Side-chain replacements in a nanobody against an ArsR-family regulator

The target was an ArsR-family DNA-binding transcriptional regulator from Micrococcales, or possibly one domain of it.

Target sequence: MIWSQSGKTREIDLQVRTLAHPGRSELRLDAVLSALSDPVRRQIVSQLADVPGEQACSAFQLPVSKSTSTHHFRVLREAGVIEQHYRGTAILNSLRAADLEAQFPGLLRAVLQAAIKEASATATAARPQAGQLNAEV

The site was mostly helical. One part ran from Leu108 to Ser120, where hydrophobic Leu112 and Ile116 lay among Arg109, Gln113 and Lys117. Another covered a helix end and its adjoining loop, Leu48 to Pro52. Leu95, Ala97 and Glu101 completed the surface.

Starting nanobody: QVQLAETGGGLVQPGGARTLSCAASESFPGLIAMGWYRQAPGKPRELVAEIFGRQITYYGDSLKGRFTISRDNAANTVNLQMNNLAPEDTALYYCNAETLEGDELRDYWGQGTQVTVSS

This is the structural model for those sequences.
Amino acid sequence: MIWSQSGKTREIDLQVRTLAHPGRSELRLDAVLSALSDPVRRQIVSQLADVPGEQACSAFQLPVSKSTSTHHFRVLREAGVIEQHYRGTAILNSLRAADLEAQFPGLLRAVLQAAIKEASATATAARPQAGQLNAEV
Amino acid sequence: QVQLAETGGGLVQPGGARTLSCAASESFPGLIAMGWYRQAPGKPRELVAEIFGRQITYYGDSLKGRFTISRDNAANTVNLQMNNLAPEDTALYYCNAETLEGDELRDYWGQGTQVTVSS
């Protein structure tokens, strides 16, 4: 970005402001596992895994307050599970799948598969068999 | 019932490229992953590539970065771009889909498409 434009130094600072991320070689297993130990954070990561590209924080329907959501995204970013950057006033999120696979082959896949199975079992238990449960043929 | 259909096989010259596609006949409720396996005569079936969700990819060790898996926006099609093909890549290539249906993980397999690299 060229900064010779009409005195917008503070707005340009805001637009070039970056969020801290560990590099690929700095990813730590303890940090990644800790970041993925929370069901809300696994929900965030699962949604990112199922959509190519970036998603704004507002694209997530999470069962927590906005301030708690911000904390969860920060934990994922600082562990290196997601990448965040500013686009105007929004923060866009993407999954660092290639970095995680390079450092911990198979880890993300195994965790997310288990999380999906856990969420499905919880949904099934919350809806015991009723007359509306039909065969899937 | 869901069926997987592979396309894109055939004869290829060494050093050539080819894209395999796999389409599901309908949406998979509970789809977790799609991928490609291959089997050469007299050898066990081996993983070629897998995509979990839409972007978590996993590749078999023997591919040396020559292959790329992707899913298109329709979510029912997975593609395998194969570059710099060699005779050792000659095999029957199978599409696979893994689903979670209730508590059960299930695998669906295509019939396979032959890729033959001339020697």

The nanobody's CDR2 spanned both parts, while CDR3 lay along the helix bearing target Arg109. Numbering is sequential along each chain and follows no antibody scheme. All structures and binding changes here were computed, and none was measured. Each mutant was made from, and compared with, the current lead, initially the starting nanobody.

1. Glu50Gln removed the charge from a CDR2 residue that lay against target Arg109 and formed a salt bridge with it. The mutant ranked worse. It could not be placed reliably on the target, so its contacts were unknown, but losing the charge pair was the likely cost.

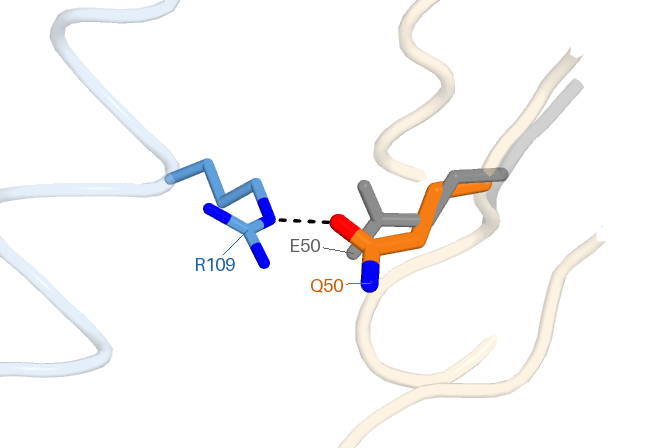
Glu50Gln beside target Arg109, with the old side chain in gray, the new one in orange and the target residue in blue. The close-ups each come from a single predicted structure, whose polar contacts are dashed; only those that persist from model to model count as bonds in the text.

2. Phe52Asn put a small amide in place of the CDR2 ring that rested on target Arg109, Leu112, Gln113 and Ile116. Predicted binding was far weaker, and no dependable binding arrangement emerged. Asparagine probably could not cover the nonpolar surface those side chains presented.

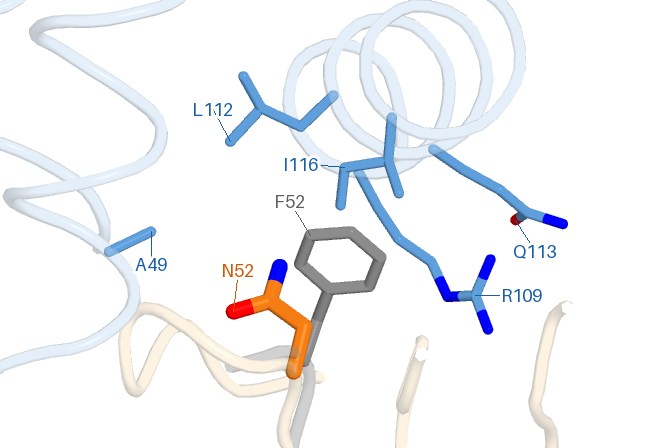
Phe52Asn, laid onto the earlier pose, with target Ala49, Arg109, Leu112, Gln113 and Ile116.

3. Leu105Ser changed a CDR3 residue that only grazed target Gln113. The ranking hardly moved, and leucine stayed. Serine made no lasting contact, while binder Phe52 lost target Ile116 and binder Gln55 stopped packing against target Ala49. The leucine apparently contributed little in this design.

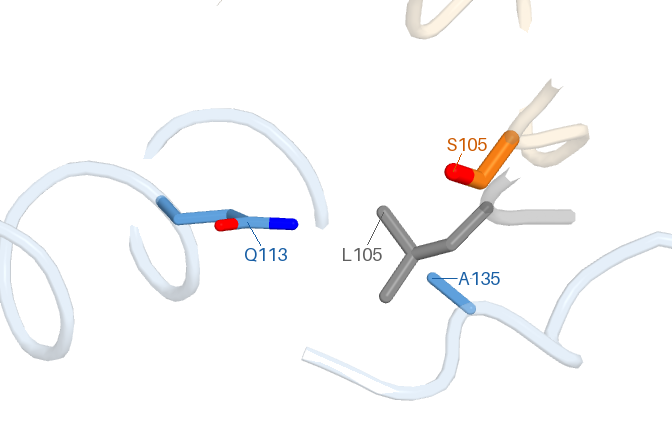
Leu105Ser with target Gln113 and Ala135.

4. Glu98Tyr replaced a CDR3 glutamate that formed a salt bridge with target Arg109 and a hydrogen bond with Gln113. This mutant ranked worse. Tyrosine still hydrogen-bonded to Gln113 and also packed against it. Binder Leu105 reached target Lys117, while binder Gln55 came away from target Ala49. The added packing seemingly did not repay the missing salt bridge.

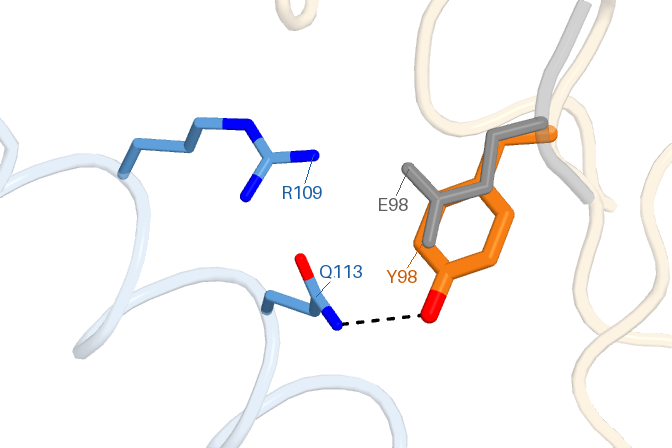
Glu98Tyr with target Arg109 and Gln113.

5. Glu101Lys reversed the charge of a binder CDR3 residue with no persistent target contact. Predicted binding was essentially unchanged, and the replacement was not kept. Lysine found no partner either, which suggested that charge mattered little there.

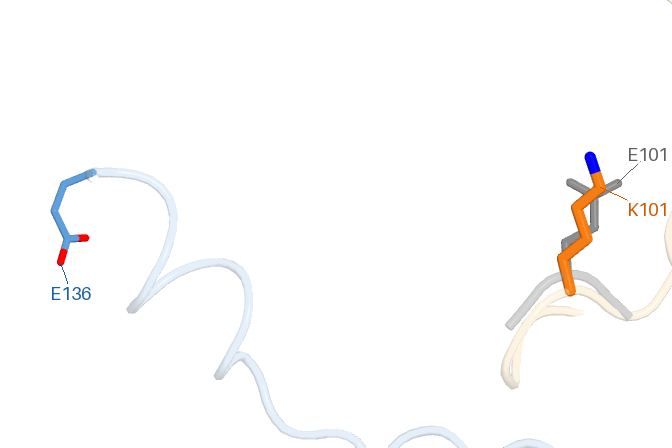
The binder's Glu101Lys with target Glu136.

6. Phe52Ala cut the ring lying on target Arg109, Leu112, Gln113 and Ile116 back to a methyl group. The mutant ranked far worse and had no trustworthy placement. Since a small nonpolar residue fared like a polar one, the missing ring was probably the main problem in both.

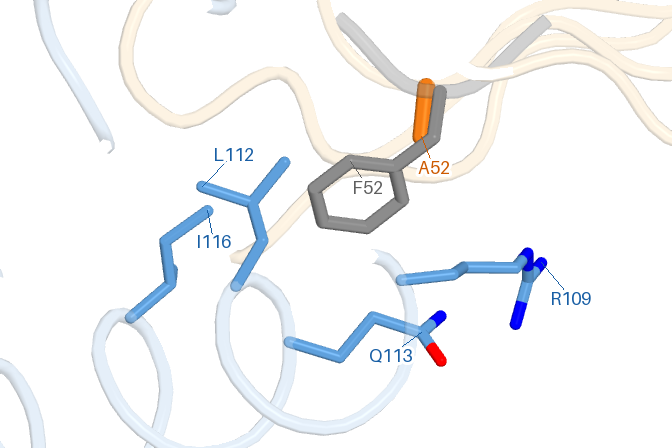
Phe52Ala with target Arg109, Leu112, Gln113 and Ile116.

7. Tyr58Phe took the hydroxyl off a CDR2 ring that leaned on target Glu101. The mutant was predicted to bind more tightly and became the current lead. Phenylalanine kept that contact and added target Arg109, perhaps because it could settle against the side-chain carbons without burying a polar group. Nearby, binder Gln55 traded packing on target Ala49 for Pro52 and gained a hydrogen bond to the target's Gly53 backbone. Binder Arg54 lost its backbone bond to Ala49, and binder Ile56 left target Leu108.

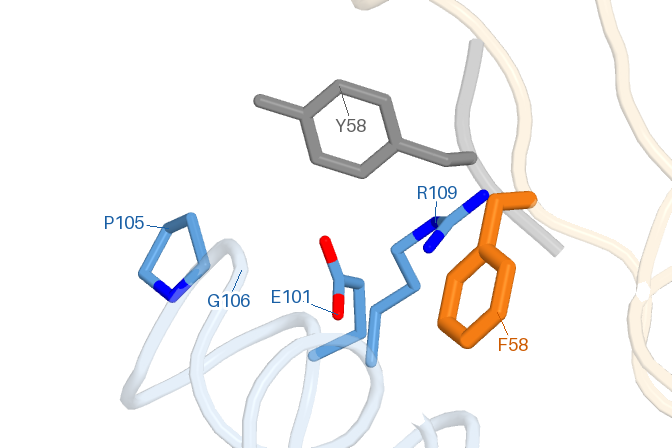
Tyr58Phe with target Glu101, Pro105, Gly106 and Arg109.

8. Gly53Ser added a side chain where the binder's CDR2 just brushed target Asp50. It ranked about level with the current lead and was not retained. Serine hydrogen-bonded to target Asp50 and the Ala49 backbone, and packed against Ala49, while binder Gln55 lost its bond to target Gly53. The new bonds may only have offset that loss and the cost of displacing water.

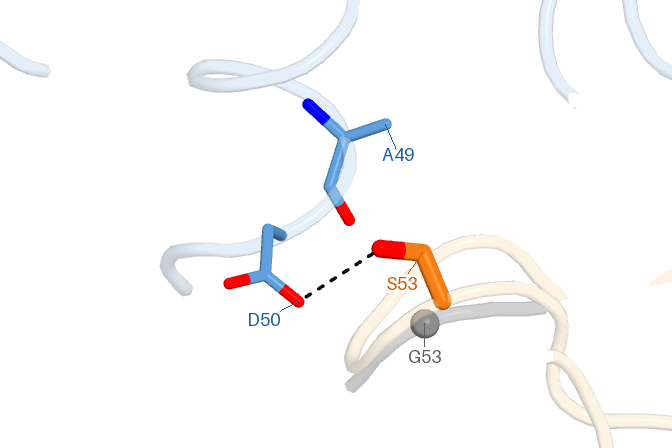
The binder's Gly53Ser with target Ala49 and Asp50.

9. Ile32Val shortened a CDR1 side chain that touched target Ile116. There was no appreciable change in rank, so isoleucine remained. Valine reached the same residue, suggesting that the extra carbon was dispensable.

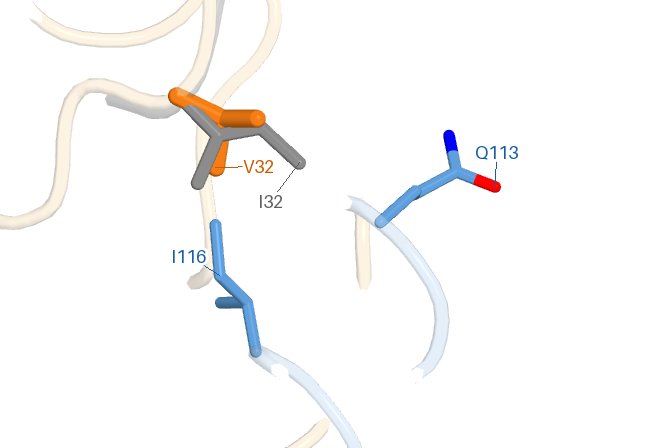
Ile32Val with target Gln113 and Ile116.

10. Ile56Val made the same trim in CDR2, where isoleucine sat against target Ala49, Leu95 and Ala97. This ranked better and joined Tyr58Phe in the current lead. Valine touched only Ala49, but binder Arg54 regained its backbone bond to that residue, and binder Phe58 reached target Leu108. Less bulk plausibly let the loop seat more comfortably.

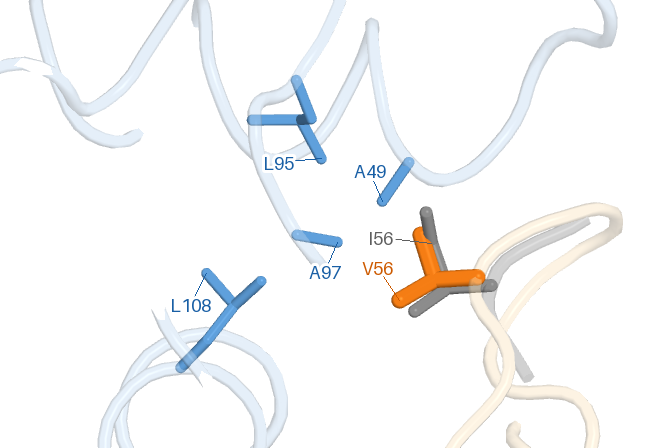
Ile56Val with target Ala49, Leu95, Ala97 and Leu108.

11. Leu100Tyr enlarged a CDR3 residue nestled against target Ile116 and Lys117. The mutant was predicted to bind far more weakly. The nanobody shifted, with tyrosine meeting Lys117 and Ser120 but missing Ile116. Binder Phe52 also lost Ile116, and binder Leu105 lost target Gln113 and Lys117. The ring was probably too large for the leucine's space.

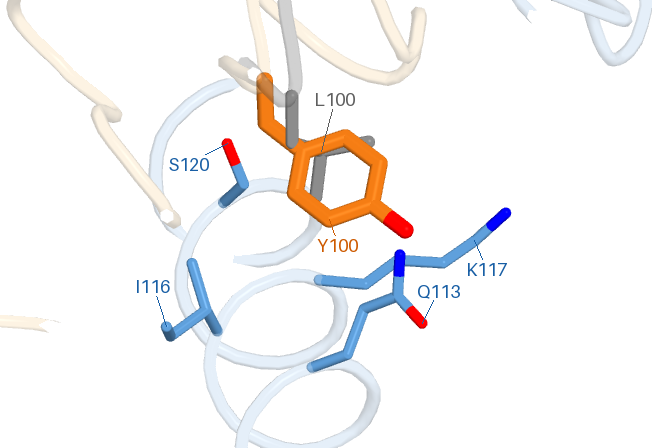
Leu100Tyr, with the old binder laid onto the new pose, beside target Gln113, Ile116, Lys117 and Ser120.

12. Glu98Tyr came up again, now alongside Ile56Val/Tyr58Phe, with the glutamate still bonded to target Arg109 and Gln113. It ranked far worse, and no reliable complex was obtained. This again pointed to the salt bridge, although the contacts did not explain the larger penalty.

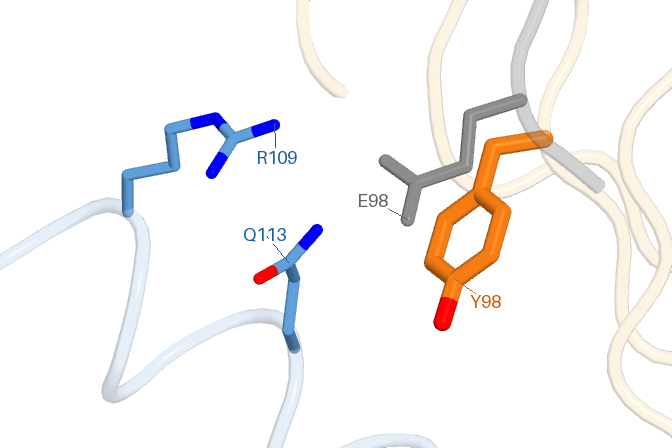
Glu98Tyr in the updated design, with target Arg109 and Gln113.

13. Phe52Ile substituted a branched aliphatic side chain for the ring spanning target Arg109, Leu112, Gln113 and Ile116. Predicted binding weakened sharply. Isoleucine reached only Arg109 and Leu112. Binder Glu50 and Val56 gained packing on those two respectively, but binder Leu100 lost target Ile116 and binder Leu105 lost target Lys117. Hydrophobicity without the ring's reach seemed insufficient.

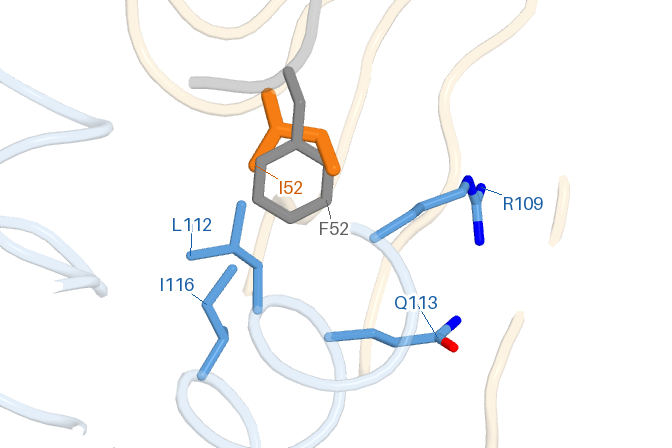
Phe52Ile with target Arg109, Leu112, Gln113 and Ile116.

14. Leu100Lys placed a flexible, positive side chain where leucine contacted target Ile116 and Lys117. The mutant ranked worse. Lysine held on to Ile116 and hydrogen-bonded to target Ser120, but left Lys117, possibly through charge repulsion. Keeping Ile116 may explain why it cost less than tyrosine.

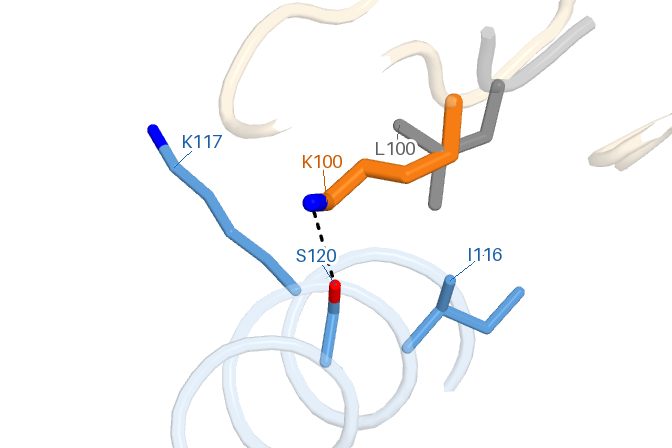
Leu100Lys with target Ile116, Lys117 and Ser120.

15. Gln55Ala truncated a CDR2 side chain that hydrogen-bonded to the backbone of target Leu48, Val51 and Gly53 and lay against Pro52. Tighter binding was predicted, and this mutant became the current lead. Alanine gave up those contacts, instead packing against target Ala49 and forming a backbone-to-backbone hydrogen bond with it. A snug main-chain fit may have been worth more than bonds that required immobilizing a long polar side chain.

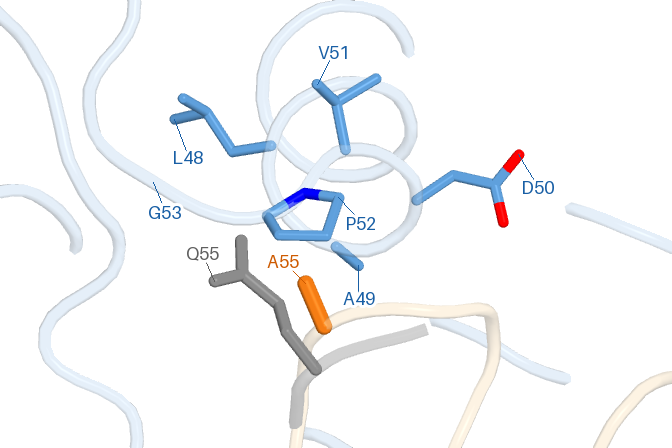
Gln55Ala with target Leu48, Ala49, Asp50, Val51, Pro52 and Gly53.

16. Phe52Leu put another large aliphatic residue in place of the ring covering target Arg109, Leu112, Gln113 and Ile116. It ranked far worse. Like isoleucine, leucine kept only Arg109 and Leu112. The nanobody also moved, breaking the packing of binder Ala55 on target Ala49 and binder Phe58 on Arg109. The position appeared to need phenylalanine's length and flat face.

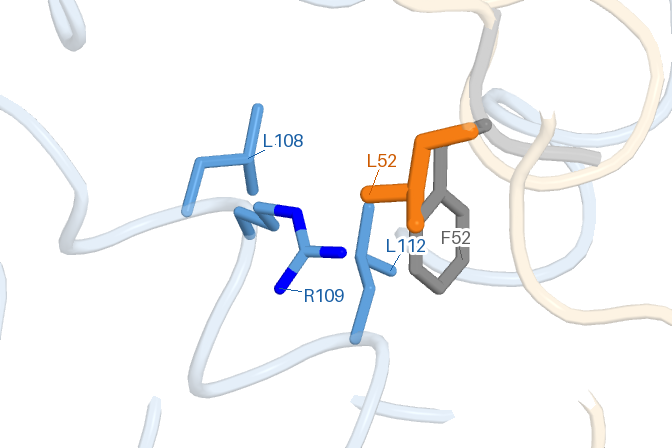
Phe52Leu, with the old binder laid onto the new pose, beside target Leu108, Arg109 and Leu112.

17. Leu100Asp introduced a short acidic side chain where leucine lay on target Ile116 and Lys117. Far weaker binding was predicted. Aspartate only skimmed Lys117 and Ser120, and the nanobody changed position. Binder Ile32 gained target Gln113, binder Arg54 traded packing on target Asp50 for bonds to its backbone, and binder Glu98 lost its salt bridge to target Arg109. A charge complementary to Lys117 apparently could not substitute for nonpolar contact.

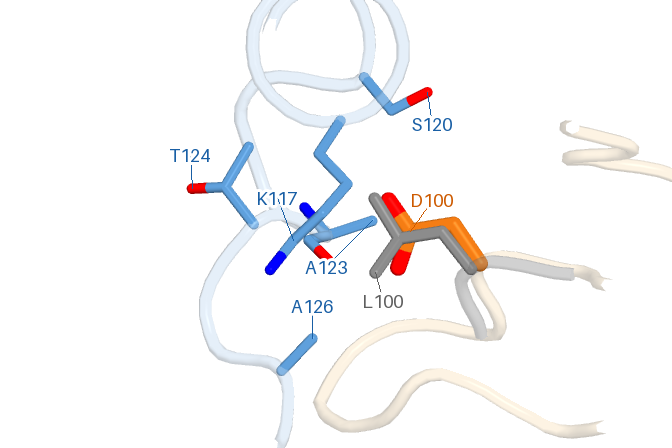
Leu100Asp, with the old binder laid onto the new pose, beside target Lys117, Ser120, Ala123, Thr124 and Ala126.

18. Leu105Thr altered a CDR3 leucine that by now rested on target Gln113 and Lys117. The mutant ranked worse. Threonine scarcely reached Gln113, and binder Leu100 lost Lys117. Serine had been tolerated when this leucine was hardly engaged, so the position probably came to matter once it packed against the helix.

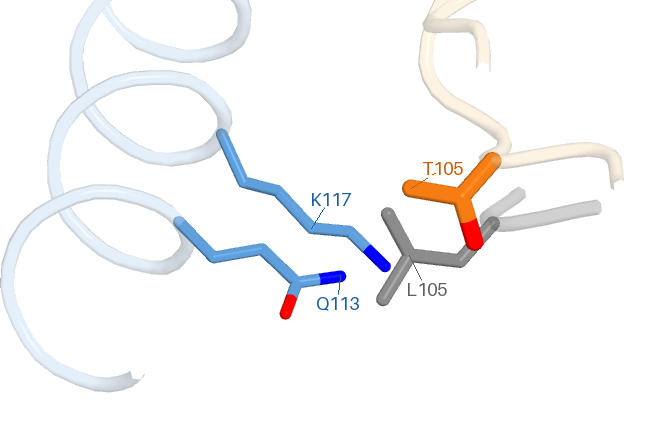
Leu105Thr with target Gln113 and Lys117.

The best design overall was Gln55Ala/Ile56Val/Tyr58Phe. It ranked far better than the starting nanobody, and its interface was predicted with confidence.

Final sequence: QVQLAETGGGLVQPGGARTLSCAASESFPGLIAMGWYRQAPGKPRELVAEIFGRAVTFYGDSLKGRFTISRDNAANTVNLQMNNLAPEDTALYYCNAETLEGDELRDYWGQGTQVTVSS

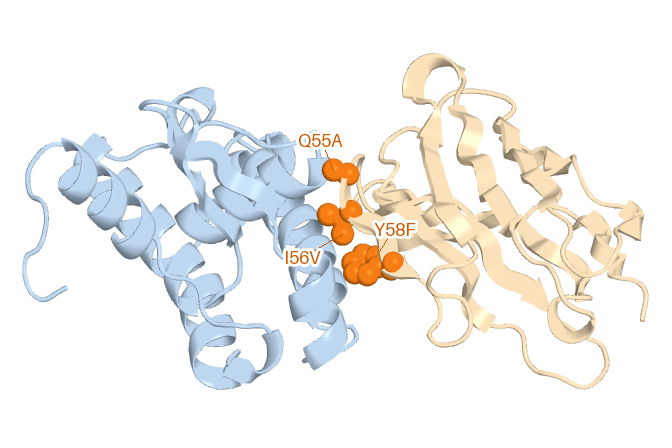
The final complex, with the target in pale blue, the binder in pale orange and the side chains changed from the start as orange spheres.

Against this target, the predictions favored nonpolar cover along the helix from Arg109 to Lys117. Binder Phe52 was central, with every replacement tried ranking far worse. Leucine was preferred at binder position 100, against target Ile116 and Lys117, and at position 105 once it was engaged. Glutamate was favored at binder positions 50 and 98, both paired with target Arg109.

Elsewhere in CDR2, the predictions favored modest trimming: small nonpolar Ala55 and Val56 against target Ala49, with backbone hydrogen bonds from binder positions 54 and 55, and a ring without a hydroxyl at 58. They disfavored shrinking Phe52, removing either acidic partner of Arg109, or putting a bulky ring or a charge at position 100. Extra side-chain hydrogen bonds did not by themselves bring tighter predicted binding.